User: The target is an HPt domain-containing protein: MDHRLQQLETLGIDVETTLKRFCGDADLLMSMLAVLIQEDVLEQLPEALRAKDYRAAESIAHAVKGTAANLGLASLSAQCDALAQAIRTNQLHDAESLASTALASYRTVRAHIAALS
The starting minibinder is: MKLTFIFSKVFELMSALEDDEVNKEKIEKDVKSYIEEVKEYAKKLKNSGLIRFLKVQVKKYGIDFNFDD

Backbone model:
Amino acid sequence: MDHRLQQLETLGIDVETTLKRFCGDADLLMSMLAVLIQEDVLEQLPEALRAKDYRAAESIAHAVKGTAANLGLASLSAQCDALAQAIRTNQLHDAESLASTALASYRTVRAHIAALS
Amino acid sequence: MKLTFIFSKVFELMSALEDDEVNKEKIEKDVKSYIEEVKEYAKKLKNSGLIRFLKVQVKKYGIDFNFDD
């Protein structure tokens, strides 16, 4: 368990602060991280963008932004926020680049969390 | 609805309760609906930690929610 929490710090998670949010329950934190990657919501983003369904794309980015923030994934959350903002302000060229960045970050997190199971 | 969406909504609405200019009654009613969804999710997963987490959150924000079914 301590090894797993050390691995989360290499992802940029402030484990002390995040664990406190979950009442010191490391198994809960790990289970919520597992839910994030199992539900795999951010992987719906490429299809939403190809279909030009910008309402769906913004909704996806907003949901992952909020959930990632509460799980201590500050970089992923910031990238999803920037993406959601770009969509809301009709900066659609920027949105494609920002989506690529967010997806790459998410896929790295997903791989690390999966390796811990 | 996936927990990723529900969780994001719960935190968004709870954060909104910190603003003195909002209609707190409407926000509380809306957040209770999402808390019920999280509670049902926690039951399916047999995740008692998630229930404890929700109890802490409703107490922090003064939300009247009954977890006993």
């Amino acid at each position: 368990m301590d090894h797993r929490l050390q691995q989360l710090e290499t992802l940029g998670i402030d484990v002390e602060t995040t664990l406190k949010r979950f009442c010191g329950d490391a198994d809960l934190l790990m289970s919520m991280l597992a839910v994030l990657i199992q539900e795999d919501v951010l992987e719906q983003l490429p299809e939403a963008l190809r279909a030009k369904d910008y309402r769906a794309a913004e909704s996806i980015a907003h949901a992952v932004k909020g959930t990632a923030a509460n799980l201590g994934l500050a970089s992923l959350s910031a990238q999803c926020d920037a993406l959601a903002q770009a969509i809301r302000t009709n900066q659609l060229h920027d949105a494609e680049s920002l989506a690529s960045t967010a997806l790459a970050s998410y896929r790295t997190v997903r791989a690390h969390i999966a390796a811990l199971s | 609805m996936k927990l990723t969406f529900i969780f994001s909504k719960v935190f968004e609405l709870m954060s909104a309760l910190e603003d003195d200019e909002v209609n707190k009654e409407k926000i509380e009613k809306d957040v209770k609906s999402y808390i019920e969804e999280v509670k049902e999710y926690a039951k399916k997963l047999k995740n008692s930690g998630l229930i404890r987490f929700l109890k802490v959150q409703v107490k922090k924000y003064g939300i009247d929610f009954n977890f006993d079914d």

Reply: Every structure and effect discussed here is predicted, with no input from binding measurements.

User: Is K2->P/S8->A in the binder likely to strengthen binding?

Reply: No, it probably weakens it. Binder K2 hydrogen-bonds to the backbone of target E39 and lies against E39 and V41, whereas proline keeps only V41. Binder A8 still meets target A63. The lost bond may matter, but this mutant cannot separate the replacements.

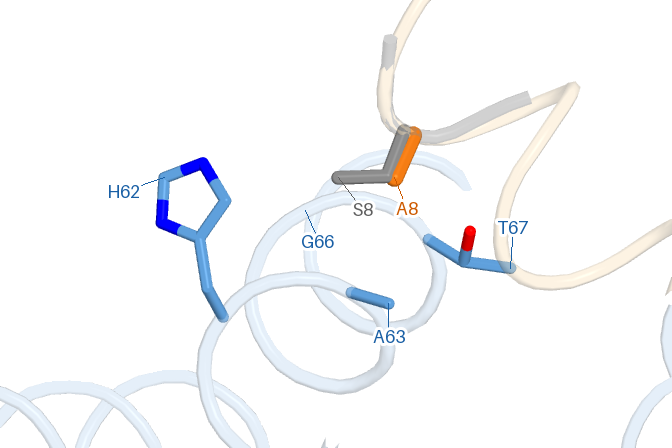
S8->A beside target A63 and T67, with the old side chain gray, the new one orange and target residues blue. Throughout, dashed lines are the polar contacts of just the one model drawn; only those that persist from model to model count as bonds in the text.

User: True or false: E12->A weakens predicted binding.

Reply: True, it is predicted to become much weaker. Binder E12 hydrogen-bonds to target H62, which alanine's methyl group cannot do. The bond from binder N47 to target S31 also disappears. Glutamate's reach and polar tip appear valuable here.

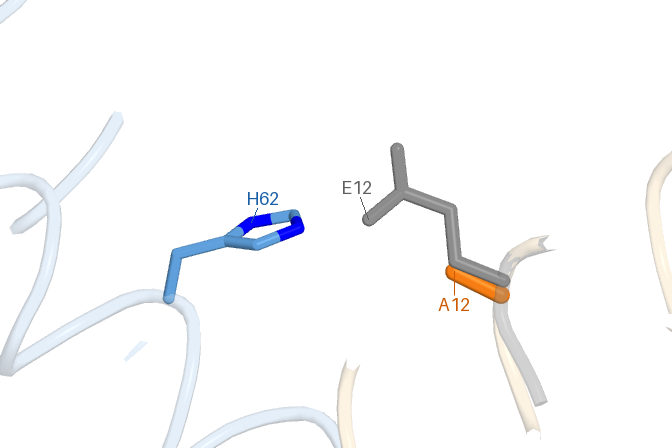
E12->A with target H62.

User: Is modelled binding diminished in the S8->V/L50->W mutant?

Reply: Yes, greatly. Binder V8 keeps target A63 and adds G66, while W50, in the binder's third helix, keeps target M32 and adds V35. Binder T4, however, loses target V64. The extra bulk at either position may disturb how the binder sits.

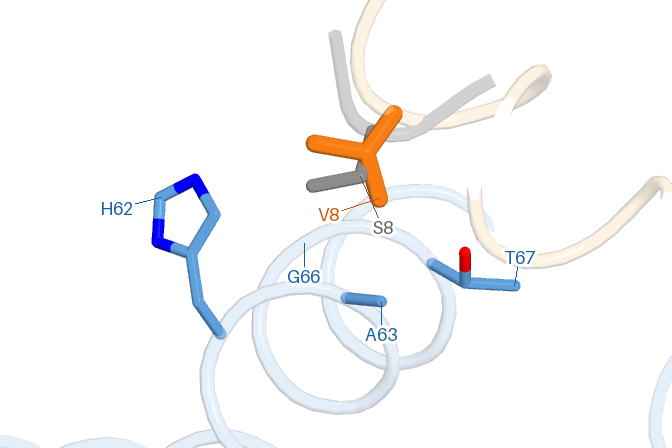
S8->V near target A63, G66 and T67.

User: How does K2->L change affinity for the target?

Reply: It probably lowers it. In this binder loop, leucine still touches target E39 but loses V41 and the hydrogen bond to the E39 backbone. Lysine's amino group may offer something a purely hydrophobic side chain cannot.

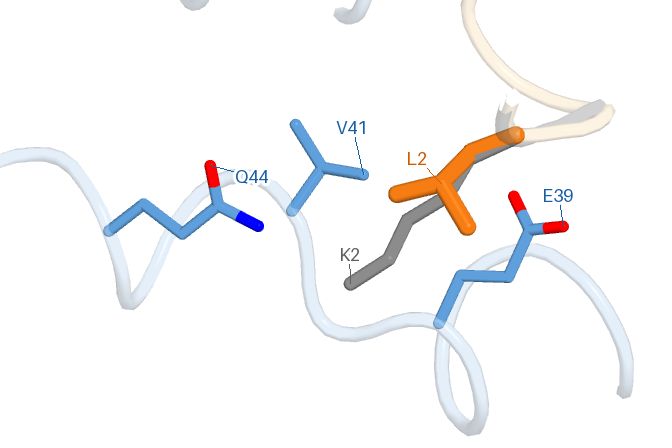
K2->L beside target E39, V41 and Q44.

User: Is V38->A likely to strengthen binding?

Reply: Yes, likely, and this mutant becomes the reference, the design on which further replacements are made and judged. Position 38 lies in the binder's second helix, and neither residue makes lasting contact with the target, so the contacts do not explain the gain.

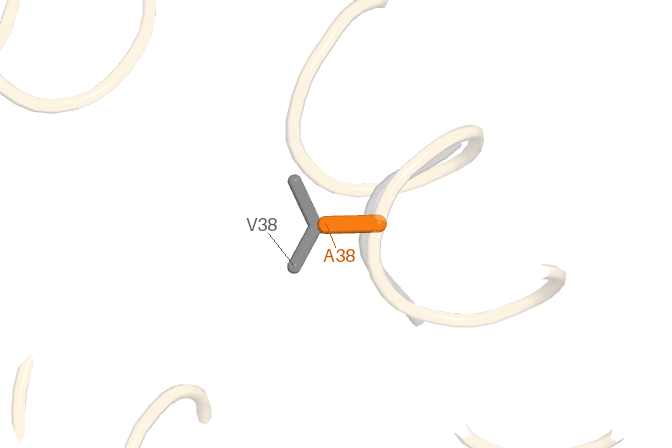
V38->A, with no target residue near enough to draw.

User: True or false: S8->Y/E12->N is expected to make a weaker binder.

Reply: True, far weaker in the prediction. In the reference, binder S8 meets target A63 and bonds through its backbone to T67, while binder E12 bonds to target H62. The mutant cannot be placed reliably on the target, so its contacts are unknown.

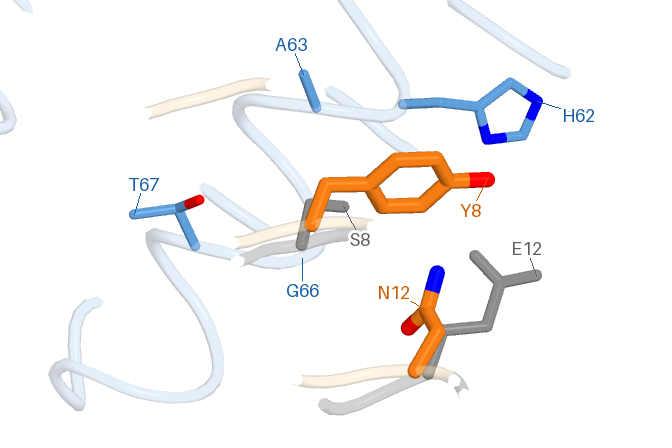
S8->Y/E12->N with target H62, A63, G66 and T67.

User: Is predicted binding diminished in the L3->I mutant?

Reply: Yes, sharply. Binder L3, in the first helix, rests against target M32 and V35. Isoleucine touches V35 and E39 instead, keeping the backbone bond to E39. Binder T4 also loses target V64, and binder N47 its bond to target S31. Branching next to the backbone may fit poorly here.

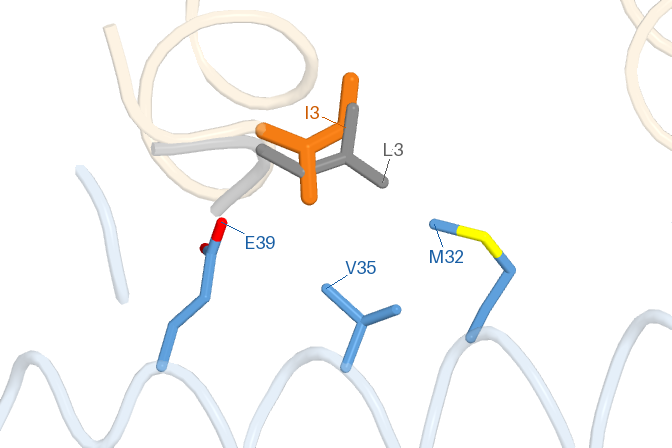
L3->I among target M32, V35 and E39.

User: How does K2->E/F11->S change affinity?

Reply: It probably lowers it a great deal. Binder E2 trades the bond to target E39's backbone for one to Q44, and brings a negative charge near E39. Binder F11 touches target N70, but serine holds no contact. Either charge repulsion or the missing ring could be responsible.

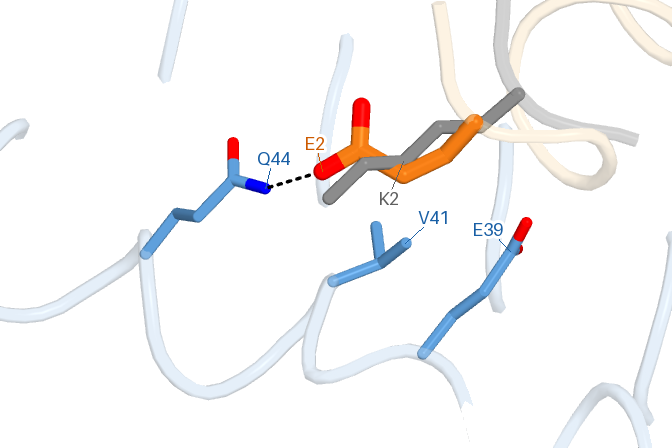
K2->E near target E39, V41 and Q44.

User: Is F7->Y/S8->I likely to strengthen binding?

Reply: No, it probably weakens it severely. Binder Y7 retains target M32 and adds V35. Binder I8 adds target G66 but loses the backbone bond to T67. A branched side chain may crowd this target helix, although the tyrosine could also contribute.

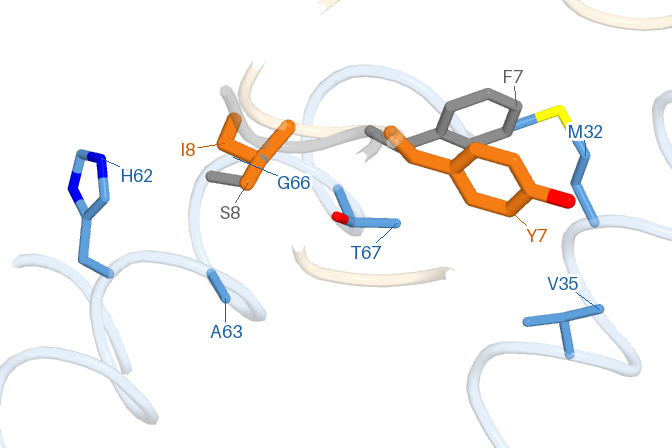
F7->Y/S8->I with target M32, V35, A63, G66 and T67.

User: True or false: F5->K/D20->Y weakens computed binding.

Reply: True, by a wide margin, and no dependable bound arrangement emerges. Binder F5 covers target V41 and A63, while binder loop residue D20 has no stable contact. Putting a charge on that hydrophobic patch is a plausible cause, but it is not tested alone.

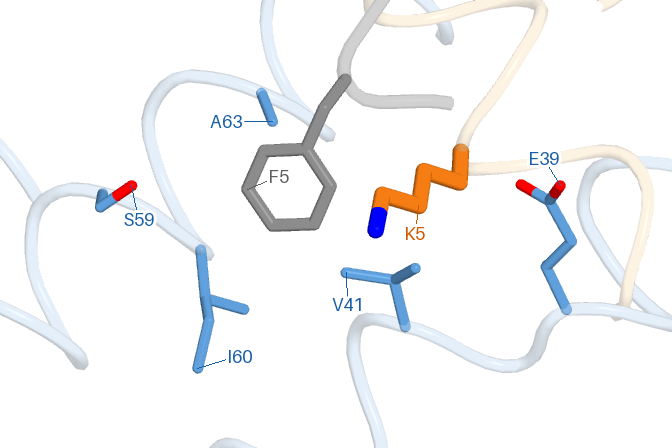
F5->K overlaid on the earlier design's pose, near target V41, I60 and A63.

User: Is binding expected to diminish in the K2->N/L3->K mutant?

Reply: Yes, substantially. In the reference, binder K2 and L3 both bond to target E39, and L3 lies against target M32 and V35. The mutant's placement is uncertain. Asparagine may lack the necessary reach, and lysine may suit those nonpolar neighbours poorly.

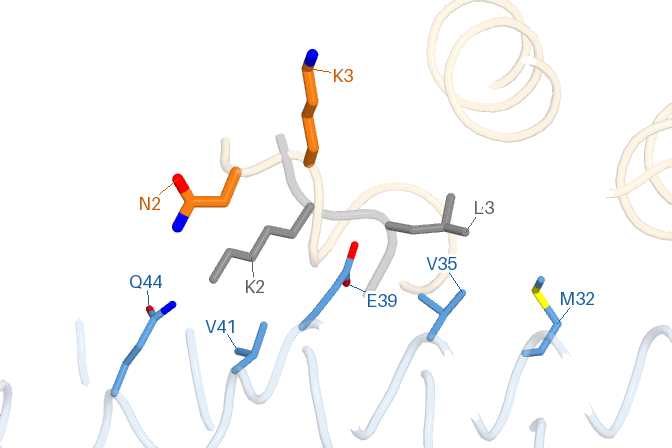
K2->N/L3->K overlaid on the earlier design's pose, with target M32, V35 and E39.

User: How does T4->V/E37->K change affinity?

Reply: It probably lowers it greatly. Valine keeps binder T4's backbone bonds to target E39 and T67, but loses the side-chain bond to E39 and contact with A63 and V64. Binder E12 also loses target H62. Binder position 37 has no steady target contact either way, though its charge reversal could act indirectly.

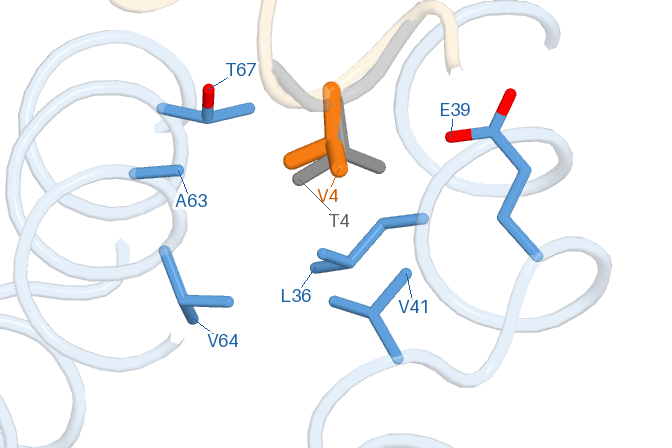
T4->V among target E39, V41, V64 and T67.

User: Is S8->Y alone likely to strengthen binding?

Reply: No, it probably weakens it drastically. Tyrosine touches target H62 as well as A63, but the backbone bond to target T67 goes, as does binder E12's bond to H62. The ring seems too large for this spot and may displace the glutamate.

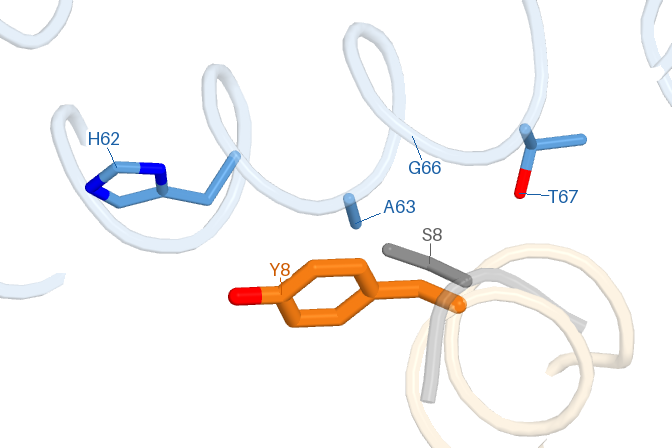
S8->Y beside target H62, A63 and T67.

User: True or false: D20->P/G49->V weakens predicted binding.

Reply: False, it is predicted to bind more strongly, and both replacements join V38->A in the reference. Binder G49 only grazes target D25 and L28, whereas valine settles against S31. Binder position 20 stays out of contact. Elsewhere, binder F5 gains target S59 and binder F7 gains target V35, while binder K2 and N47 lose their hydrogen bonds and binder L3 leaves target M32. Better packing by valine or loop stiffening by proline could explain the gain.

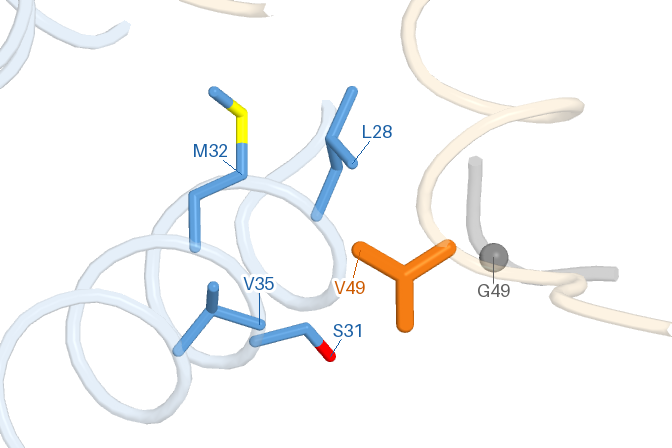
G49->V near target L28 and S31, with the old binder overlaid on the new pose.

User: Is modelled binding diminished in the T4->V/K60->Y mutant?

Reply: No, it is essentially undiminished, and the reference stays. Binder V4 loses the side-chain bond to target E39 but adds packing against L36, E39 and A63. Binder position 60 shifts from target R21 and C23 to K20 and R21. Threonine's hydroxyl therefore seems dispensable, at least in this setting.

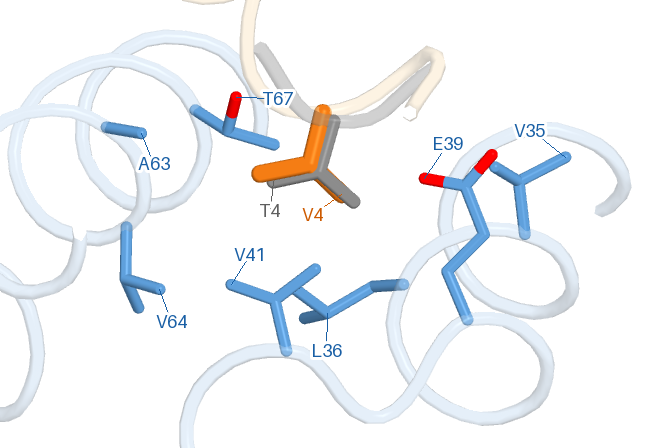
T4->V with target L36, E39, A63, V64 and T67.

User: How does F7->Y/R52->E change affinity?

Reply: It probably lowers it steeply. Binder R52 forms a salt bridge with target D25, and glutamate replaces that attraction with neighbouring negative charges. Binder Y7 keeps target M32 and V35 but loses T67. Repulsion is a reasonable explanation, yet both mutants carrying Y7 fare badly, so it may share the blame.

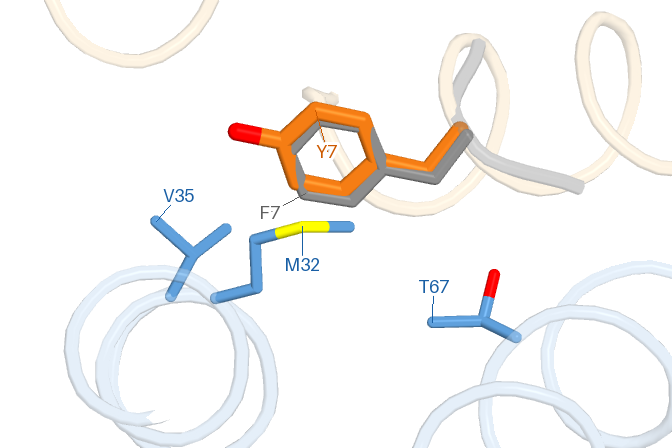
F7->Y beside target M32, V35 and T67.

User: Is K60->Y alone likely to strengthen binding?

Reply: No, it is probably neutral, and it is not kept. This third-helix position again exchanges target C23 for K20 while retaining R21, apparently an even trade. The similar result with T4->V/K60->Y suggests that valine makes little difference in that pair.

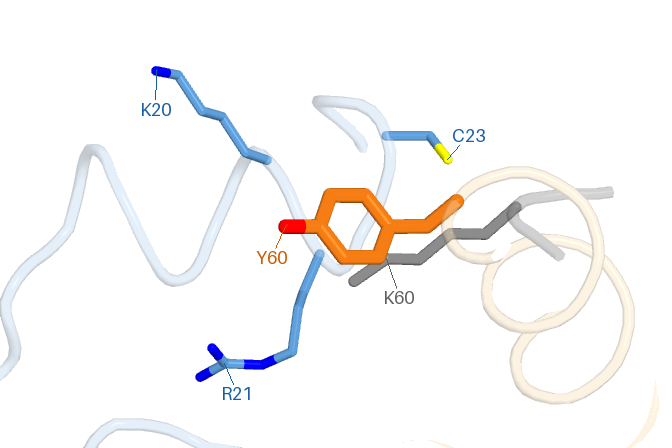
K60->Y near target K20, R21 and C23.

User: True or false: F7->S/K60->V is expected to make a weaker binder.

Reply: False; predicted binding barely shifts, and the reference is unchanged. Binder S7 gives up the ring's packing against target M32, V35 and T67 but hydrogen-bonds to T67. Binder V60 keeps target R21 and C23. The new bond, plus one from binder S8 to target H62's backbone, may offset the lost packing.

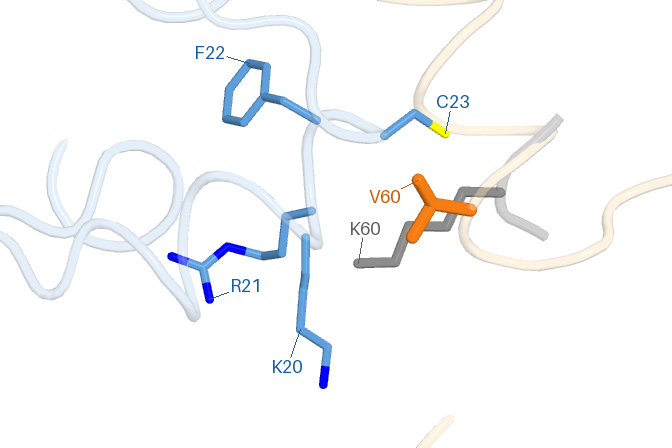
K60->V beside target R21, F22 and C23.

User: Is computed binding diminished in the T4->L/Q57->Y mutant?

Reply: Yes, heavily. Binder L4 adds target L36 and V41 but loses the side-chain bond to E39, and binder L3, F5 and F7 each shed a contact. Binder Q57 skims target R21 and F22, while tyrosine has no lasting contact. Since valine can be tolerated at position 4, leucine's size is a likelier problem than the missing hydroxyl, though Y57 may contribute.

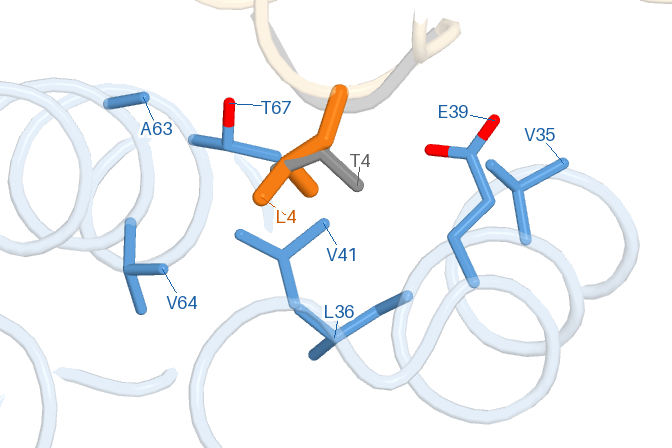
T4->L among target L36, E39, V41, V64 and T67.

User: Which design comes out best?

Reply: The one carrying D20->P/V38->A/G49->V, predicted to bind far better than the start: MKLTFIFSKVFELMSALEDPEVNKEKIEKDVKSYIEEAKEYAKKLKNSVLIRFLKVQVKKYGIDFNFDD

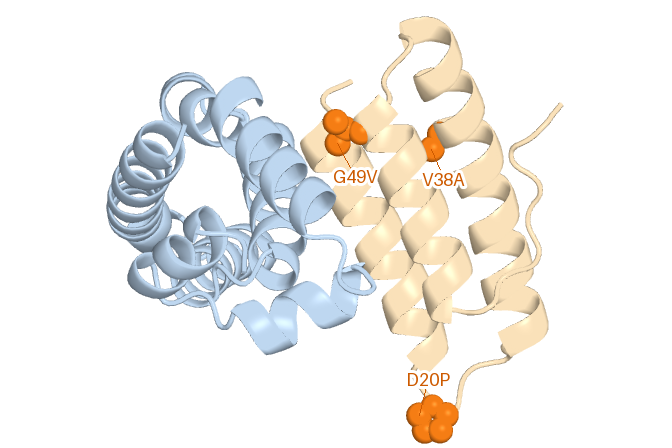
The final complex, with the target pale blue, the binder pale orange and the side chains of D20->P/V38->A/G49->V as orange spheres.

User: What does this target want from a binder?

Reply: The predictions favor a closely fitted first helix, preceded by K2. Hydrophobic binder L3, F5 and F11 cover target V35, V41 and F22 respectively. Compact binder T4 sits against target V64 and T67, small S8 against target A63, and E12 hydrogen-bonds to target H62. On the binder's third helix, V49 meets target S31, F53 and V56 cover target F22 and L28, and positive R52 pairs with target D25. Binder position 60 accepts varied side chains.

The clearest things to avoid in the binder are leucine at 2, isoleucine at 3, tyrosine at 8 and alanine at 12. Paired replacements argue less firmly against other bulky residues at 8, lysine at 3 or 5, leucine at 4, tyrosine at 7, serine at 11 and a negative charge at 52.